Fitting a nanobody to the hydrogenase maturation factor HypA

This site on the hydrogenase maturation factor HypA mixes oily side chains, acidic groups and polar backbone across a helix, strands and loops. A binder has to cover the oily surface while offering the polar groups something in exchange for the water they lose. Here the binder is a nanobody of 126 residues. All structures, and all verdicts on binding, are computed rather than measured.

Target sequence: MHELSIVASLFEILEAKARENQATKIVGVRLRVGKLAGVVPEFLQTAFDSYKQDTIAAEARLEIEEVPLKMRCRKCAAEIEKEDFVLVCPSCGSTDLELLEGMELLLDKIDLEV

Starting nanobody: QVQLVESGGGLVQAGGSLRLSCAASGRTSSILAMGWFRQAQGKEREFVATISGSRGSTYYTNSVKGRFTISRDDATNTVYLQMNSLKPEDTAIYYCAALVPTGGGITEPGSLKTYWGQGTQVTVSS

Predicted structure:
């Protein structure tokens, strides 16, 4: 998972959205990035700042929201917000866990000038 | 893709010890947690022990606390189960499991998947 590669994919989306809306400039971009997304936010920021040069987004600010880990036990409904994963619910011992948050790598918002 | 290979099972007298190993290969850097489950004949697979991939937090089922110890060697991507003071009721096939995130992208959510090993037989005679 290479931050430059992620940014290249992001810019394909950004440019398509700008064309759809007849935008003259992209001024803001917000990403939601989960703790387990395999991405270093600082490196992602650096890659974005480099890639945006000489594009419609040259003056854009990237905002990264880090999303914490959250799981739920399907058996006892306990929510688990520990900084560490385990295979079982610490409350009831069930292995029936679902991820609620923590793996996002999502484009949340684009601010455009028309 | 993660593959898990167990070893170290066998026949042992009650009160004896065995050490199980589970070697992980493939995309091992994404493993969130590993653990051991067991299945005795005619019973459902049950949890034994788990260790987290990040902080090494451990959890055990009550019947093995104080007798079994799970540990991890990050250099070799191997998890161990040291089983001491073995009892006939510990007789089972022991399975290694790994919890791994899969998928995810700019427009796609990720999910969790559990990978299982083939199992190794532990038989404790009285």
């Amino acid at each position: 998972m290479h931050e430059l590669s992620i940014v290249a994919s992001l810019f394909e989306i950004l440019e398509a959205k700008a064309r759809e809306n007849q935008a003259t400039k992209i001024v803001g971009v917000r990403l939601r990035v989960g703790k387990l997304a395999g991405v270093v936010p600082e490196f992602l920021q650096t890659a974005f700042d480099s890639y945006k040069q000489d594009t419609i987004a040259a003056e854009a600010r990237l905002e990264i929201e880090e999303v914490p880990l959250k799981m739920r036990c399907r058996k006892c409904a306990a929510e688990i917000e520990k900084e560490d994963f385990v295979l079982v619910c610490p409350s009831c011992g069930s292995t029936d866990l679902e991820l609620l948050e923590g793996m996002e790598l999502l484009l949340d918002k684009i601010d455009l000038e028309v | 893709q993660v593959q898990l290979v167990e070893s170290g099972g066998g026949l042992v007298q009650a009160g004896g010890s065995l050490r199980l190993s589970c070697a992980a290969s493939g995309r091992t850097s994404s493993i969130l947690a590993m653990g051991w489950f067991r299945q005795a004949q005619g019973k459902e697979r049950e949890f034994v022990a788990t260790i987290s991939g990040s902080r090494g937090s451990t959890y055990y089922t009550n019947s093995v606390k104080g007798r079994f110890t799970i540990s991890r060697d990050d250099a070799t991507n191997t998890v161990y189960l040291q089983m001491n003071s073995l009892k006939p009721e510990d007789t089972a096939i022991y399975y290694c499991a790994a919890l791994v995130p899969t998928g995810g992208g700019i427009t796609e959510p990720g999910s969790l998947k559990t990978y299982w090993g083939q199992g190794t037989q532990v038989t404790v005679s009285s």

Numbering runs sequentially along each chain, with no antibody scheme. At the start, the binder's first variable loop, CDR1, rests on target Phe85 and Val86, and CDR2 meets target Glu83 and Asp84. CDR3 reaches target Ile13, Leu99, Met103 and Leu105.

1. Does the Arg55Asn + Leu99Asn + Gly105Phe design hold the target more tightly than the start? Result: seemingly not; its predicted grip loosens, and the start is retained. Binder Arg55 in CDR2 forms a salt bridge with target Glu83, which neutral asparagine cannot reproduce. Binder Leu99 and Gly105 in CDR3 only graze the target. The variant has no reliable modelled pose, so the loss cannot be traced to one replacement.

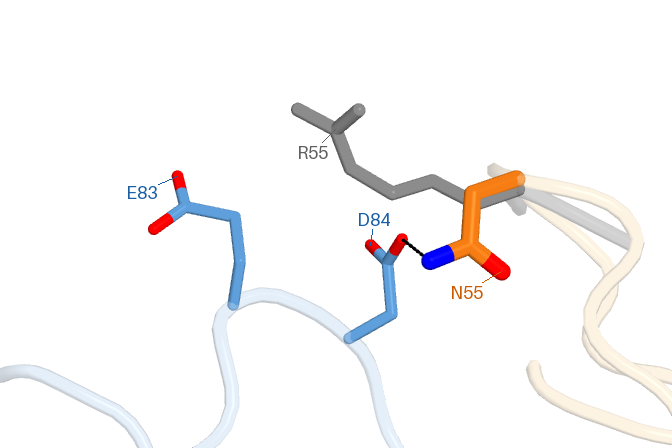
Arg55Asn beside target Glu83 and Asp84, with the old side chain gray, the new one orange and target residues blue. These views use one predicted model apiece and draw its polar contacts as dashes; a bond that most other predictions lack is treated as absent in the text.

2. Does Glu108Trp + Gly110Trp gain or lose affinity compared with the start? Result: it loses predicted affinity and is set aside. The original CDR3 residues lie at the edge of target Leu106 and Met103, respectively. Two large rings may crowd the interface or reshape the loop, but no dependable pose emerges to show this.

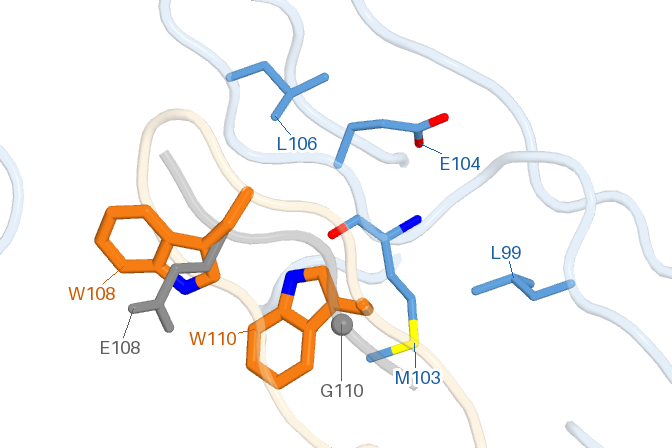
Glu108Trp + Gly110Trp with target Leu99, Met103, Glu104 and Leu106.

3. If the start acquires Pro101Arg + Ile106Trp, which way does binding move? Result: upward, by prediction, making this the best design so far. In CDR3, Ile106 touches target Ile13 and Leu105. Tryptophan keeps these neighbours and extends to target Ile6, Leu10, Leu31, Leu106 and Leu107, spanning helix and strands. It also hydrogen bonds to target Ser9, while its backbone pairs with target Leu107 in place of Leu105. Binder Arg101 keeps proline's contact with target Met103 and adds a hydrogen bond to that residue's backbone. Broader nonpolar burial and the new bonds may both contribute.

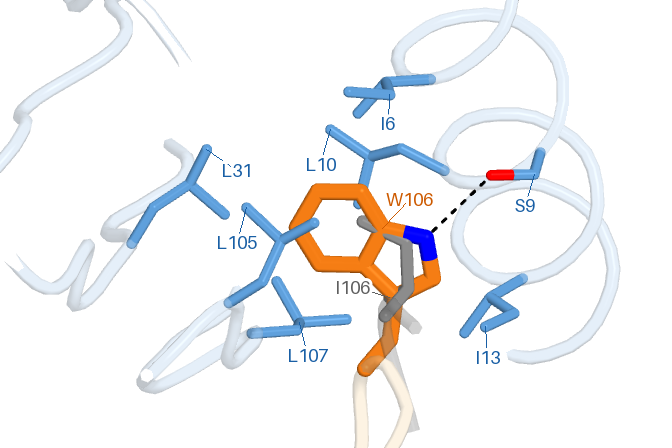
Ile106Trp among target Ile6, Ser9, Leu10, Ile13, Leu31, Leu105 and Leu107.

4. For Leu99Ala + Glu108Asn, what is the direction of any change in binding? Result: no real change is predicted, and design 3 stays. Shortening binder Leu99 gives up target Leu87 but preserves contact with target Phe85. Binder position 108 only brushes target Leu106 with either side chain. Neither original side chain appears essential.

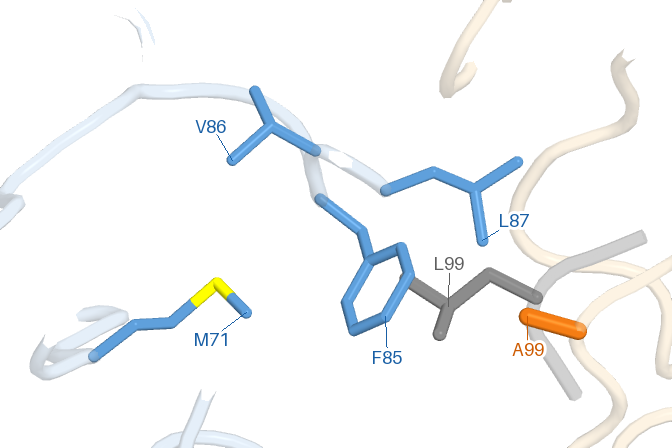
Leu99Ala with target Met71, Phe85, Val86 and Leu87.

5. Does Leu99Tyr + Glu108Pro give a tighter hold than design 3? Result: apparently not; the modelled hold weakens, and the pair is dropped. Binder Tyr99 covers target Phe85 and Leu87, as leucine does, while Pro108 makes no lasting contact. Binder Trp106 loses its backbone bond to target Leu107, and binder Arg101 shifts its hydrogen bond from target Met103 to Ala37. Rigid proline or bulky tyrosine may be distorting CDR3.

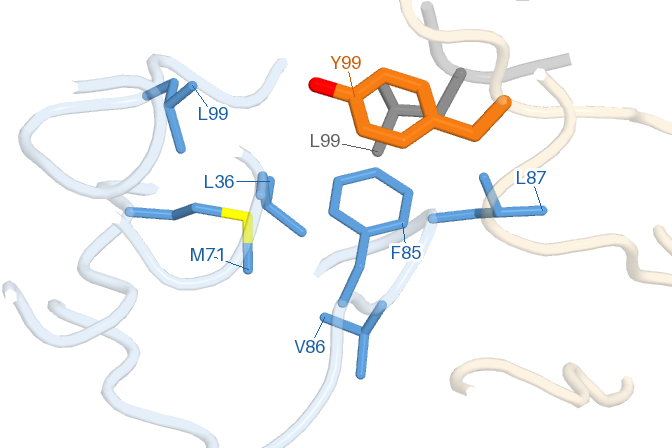
Leu99Tyr with target Leu36, Met71, Phe85, Val86, Leu87 and Leu99.

6. Does Leu99Ala + Thr114Tyr gain or lose affinity against design 3? Result: it gains computed affinity, and both replacements carry forward. Binder Thr114 in CDR3 scarcely reaches target Thr95. Tyrosine lies against target Thr95 and Leu87 and hydrogen bonds to the Leu87 backbone, while binder Ala99 retains only target Phe85. Since Ala99 also appears in the neutral design 4, tyrosine is a plausible source of the gain, although it is not tested alone.

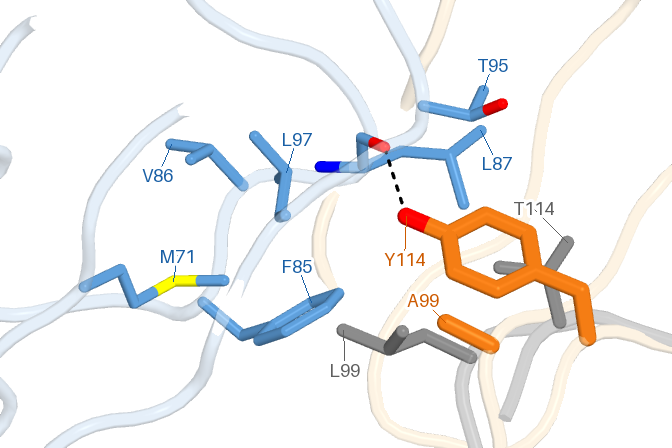
Leu99Ala + Thr114Tyr with target Phe85, Val86, Leu87 and Thr95.

7. If design 6 acquires Arg101Pro + Trp106Leu, where does binding go? Result: downward in the prediction, so design 6 stands. Binder Pro101 still touches target Met103 but lacks the hydrogen bond that arginine now makes to the target Leu36 backbone. Binder Leu106 pairs with the backbone of target Leu105 and Leu107, yet no longer reaches target Ile6 or Leu31. Backbone pairing apparently does not compensate for the combined losses.

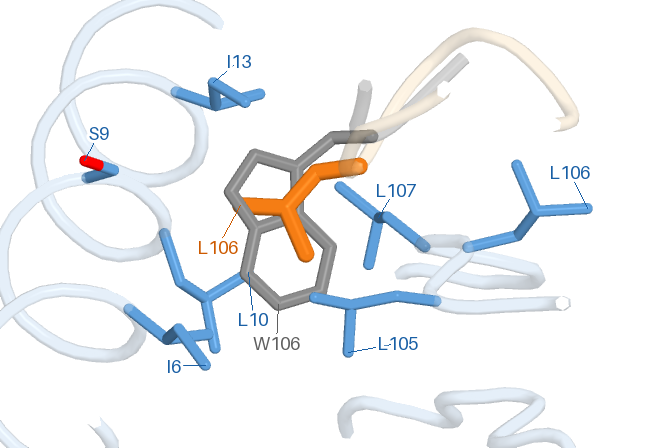
Trp106Leu with target Ile6, Ser9, Leu10, Ile13 and Leu105 to Leu107.

8. In which direction, if any, does Trp106Glu + Thr107Leu shift binding? Result: downward; predicted binding deteriorates, and design 6 remains. Binder Glu106 hydrogen bonds to target Ser5 and stays along the helix, giving up tryptophan's strand contacts. Binder Leu107 reaches target Leu10 and Leu105, whereas threonine only skims target Leu106. That extra packing probably cannot offset exchanging a large ring for a charge beside an oily patch.

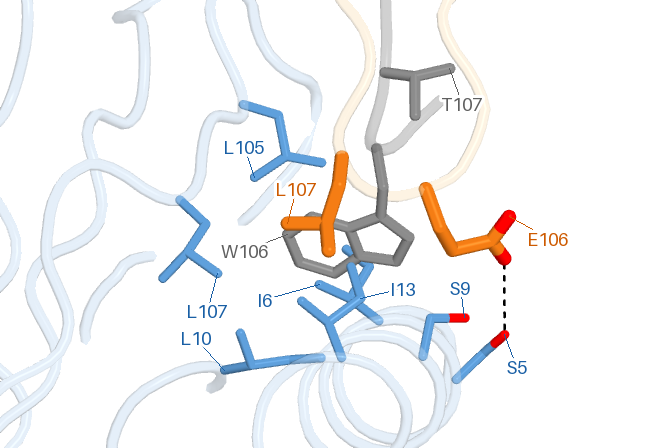
Trp106Glu + Thr107Leu with target Ser5, Ile6, Ser9, Leu10 and Leu105, the old binder laid onto the new pose.

9. Does Leu32Trp + Gly110Asp grip the target more firmly than design 6? Result: seemingly not; the predicted grip is far weaker, and neither replacement is kept. Binder Leu32 in CDR1 fits against target Leu36 and Phe85, where tryptophan may be too large. Binder Asp110 introduces a charge where glycine lies near nonpolar target Met103. Without a trustworthy pose, both explanations remain guesses.

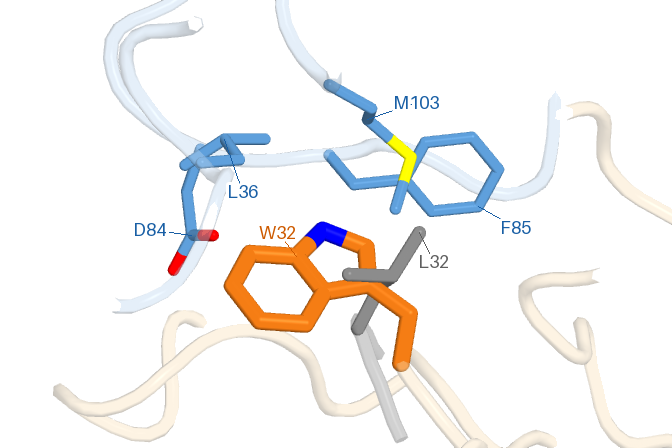
Leu32Trp with target Leu36, Asp84, Phe85 and Met103.

10. Is affinity gained or lost with Thr107Arg + Leu112Val? Result: a gain is predicted, and this becomes the best design so far. In CDR3, position 107 remains marginal to target Leu106, while the smaller Val112 keeps target Phe85 and releases Met103. Binder Gly110 gains a backbone bond to target Met103, although CDR2 loses its salt bridge to target Glu83 and a hydrogen bond to Asp84. CDR3 may settle more comfortably, but the contacts give no clear explanation.

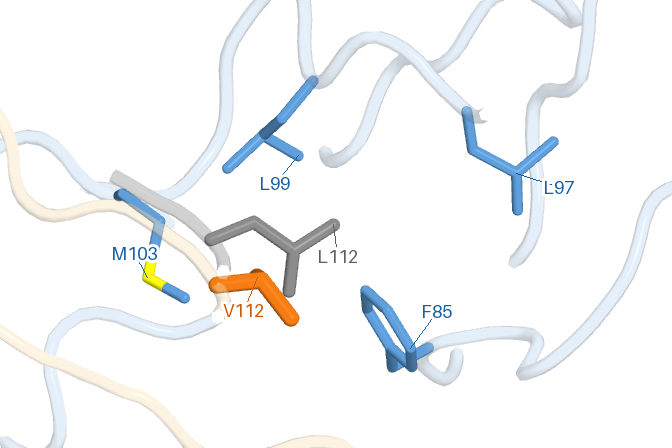
Leu112Val with target Phe85, Leu97, Leu99 and Met103.

11. Suppose design 10 takes on Ser54Lys + Arg101Pro: which way does binding move? Result: steeply downward, as modelled, so design 10 stays. Binder position 54 in CDR2 hardly meets target Asp84 either way. Binder Pro101 keeps target Met103 but loses arginine's contact with Ala37, and the CDR3 backbone bonds to target Leu107 and Met103 disappear. Together with design 7, this suggests that arginine supports the loop better than proline, though both comparisons include another replacement.

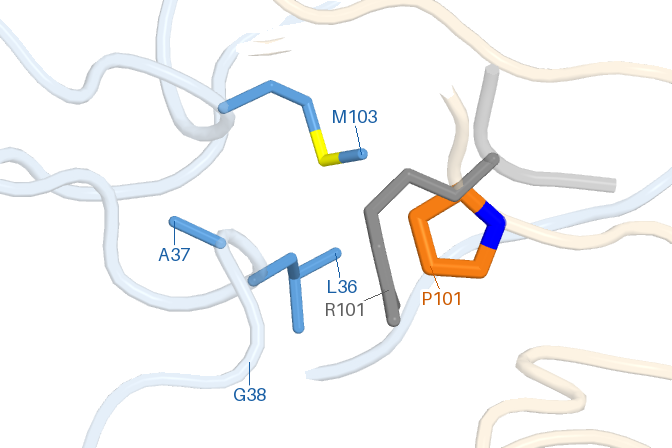
Arg101Pro with target Leu36, Ala37, Gly38 and Met103.

12. For Tyr59Asn + Glu108Asn, what direction does binding take? Result: upward; computed binding improves on design 10, and both replacements are kept. Binder Tyr59 in CDR2 rests on target Val88 and Pro90 and bonds to the Pro90 backbone, whereas asparagine merely grazes Val88. Binder Asn108 gives up glutamate's faint contact with target Leu106. Elsewhere, binder Phe47, Thr50 and Arg101 gain contacts with target Gly93, Val88 and Gly38, respectively, while binder Trp106 loses target Leu107. The replaced residues' own contacts do not explain the gain, which may reflect a shift in seating.

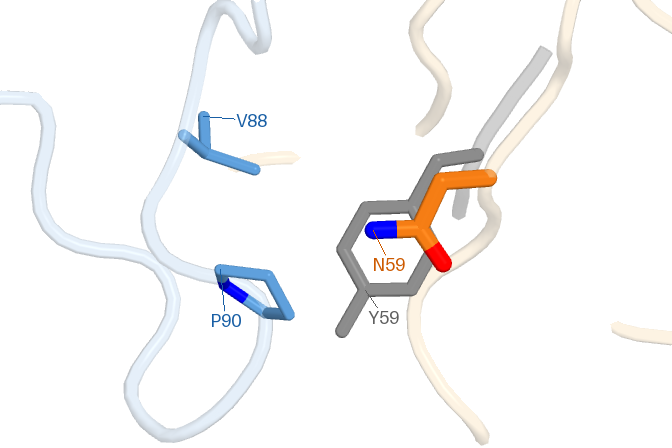
Tyr59Asn with target Val88 and Pro90.

13. Does Ser54Arg + Ala99Asp hold on more tightly than design 12? Result: seemingly not; its predicted hold weakens greatly, and the pair is discarded. Binder Ala99 sits against target Phe85, where burying a carboxylate would probably be costly. Binder Ser54 lies near target Asp84, which might attract arginine but may leave it little room. No reliable pose is available to separate these effects.

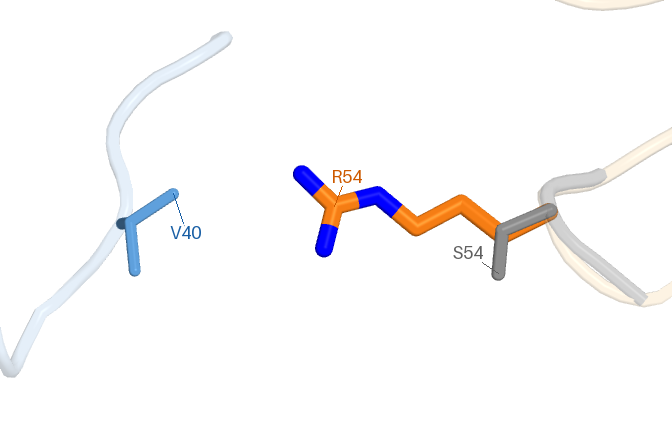
Ser54Arg with target Val40, the variant laid onto the earlier design's pose.

14. Does Ser52Gly + Gly53Trp + Gly110Ala gain or lose affinity against design 12? Result: it gains predicted affinity, and all three carry forward. In CDR2, Gly52 gives up serine's hydrogen bond to the target Phe85 backbone, and Trp53, like the glycine it replaces, hardly touches target Asp84. However, binder Ser54 and Arg55 gain backbone hydrogen bonds to that aspartate, suggesting a rearranged loop. In CDR3, Ala110 turns a glancing contact with target Met103 into packing, while Trp106 loses its bond to target Ser9. The credit cannot be divided among the replacements.

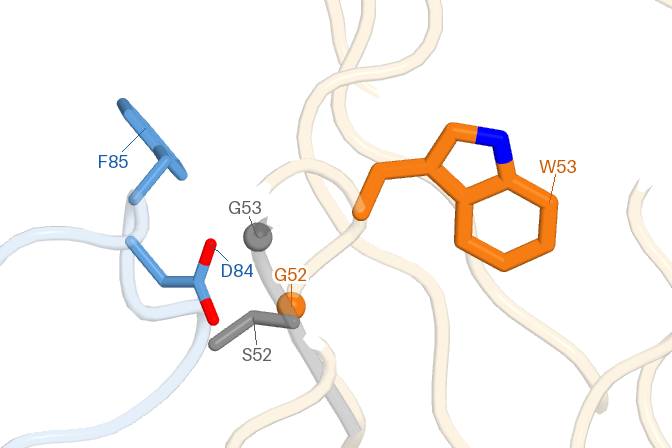
Ser52Gly + Gly53Trp with target Asp84 and Phe85.

15. If design 14 acquires Leu32Ala + Ser54Thr, where does binding head? Result: sharply downward in the prediction, so design 14 is retained. Binder Ala32 still touches target Phe85 but cannot reach Leu36 as leucine does. Binder Thr54 preserves serine's backbone bond to target Asp84. The lost nonpolar contact is the visible difference, although threonine's branching could also matter.

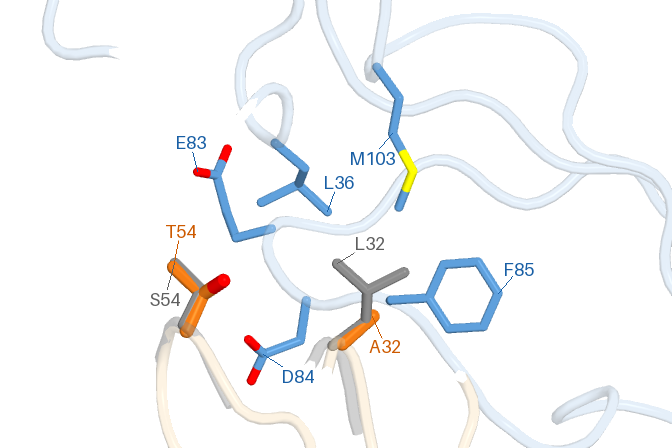
Leu32Ala + Ser54Thr with target Leu36, Glu83, Asp84, Phe85 and Met103.

16. What is the direction of any change with Gly35Met + Tyr114Trp? Result: downward; predicted binding falls far below design 14, and the pair is dropped. Binder Met35 in CDR1 presses on target Leu87, which glycine scarcely reaches. Binder Trp114 keeps target Leu87 but loses tyrosine's contact with Phe85. Binder Phe37 and Thr50 lose target Val88, and binder Phe47 loses target Gly93, suggesting that the added bulk pushes neighbouring surfaces apart.

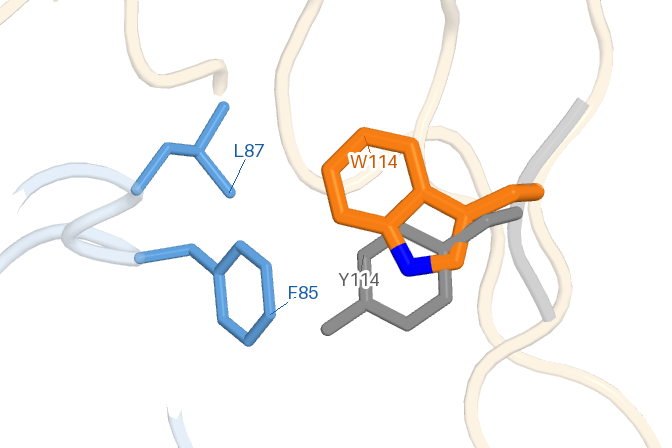
Tyr114Trp with target Phe85 and Leu87.

Design 14 is the best overall, with a confidently modelled interface and far better predicted binding than the start. It carries Ser52Gly + Gly53Trp + Tyr59Asn + Leu99Ala + Pro101Arg + Ile106Trp + Thr107Arg + Glu108Asn + Gly110Ala + Leu112Val + Thr114Tyr.

Final nanobody: QVQLVESGGGLVQAGGSLRLSCAASGRTSSILAMGWFRQAQGKEREFVATIGWSRGSTNYTNSVKGRFTISRDDATNTVYLQMNSLKPEDTAIYYCAAAVRTGGGWRNPASVKYYWGQGTQVTVSS

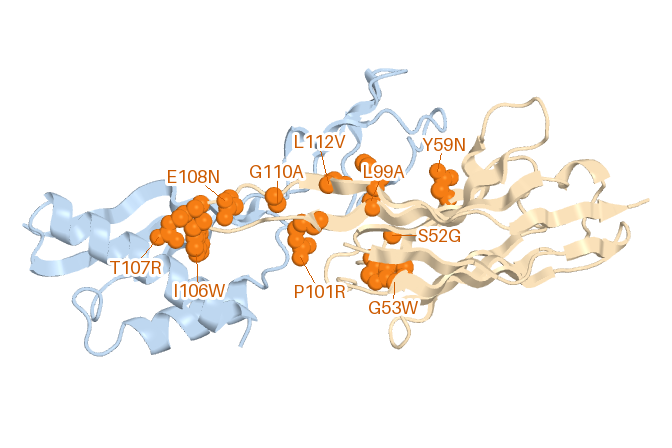
The final complex, with the target pale blue, the binder pale orange and side chains that differ from the start as orange spheres.

The predictions favor a binder that covers two nonpolar regions, although preferences at single positions remain inferences because replacements always come in groups. At the helix and strands, they favor a large aromatic residue, binder Trp106, against target Ile6, Leu10, Ile13, Leu31 and Leu105, with binder Arg107 alongside target Ile13. Around target Phe85 and Leu87, they favor closely matched sizes: binder Leu32, Ala99, Val112 and Tyr114, with framework Phe37 and Phe47 on nearby target Val88.

Between these regions, the favored choices are a long hydrogen bond donor, binder Arg101, reaching the target Leu36 backbone, and a small binder Ala110 against target Met103. Binder residues 54 to 57 offer backbone hydrogen bonds to target Asp84, and in the final model binder Arg55 pairs with target Glu83. On the binder, the predictions argue against acidic residues at 99, 106 and 110, proline at 101 or 108, replacing Ser54 with anything larger, large size changes at 32, and added bulk at 35 and 114 together.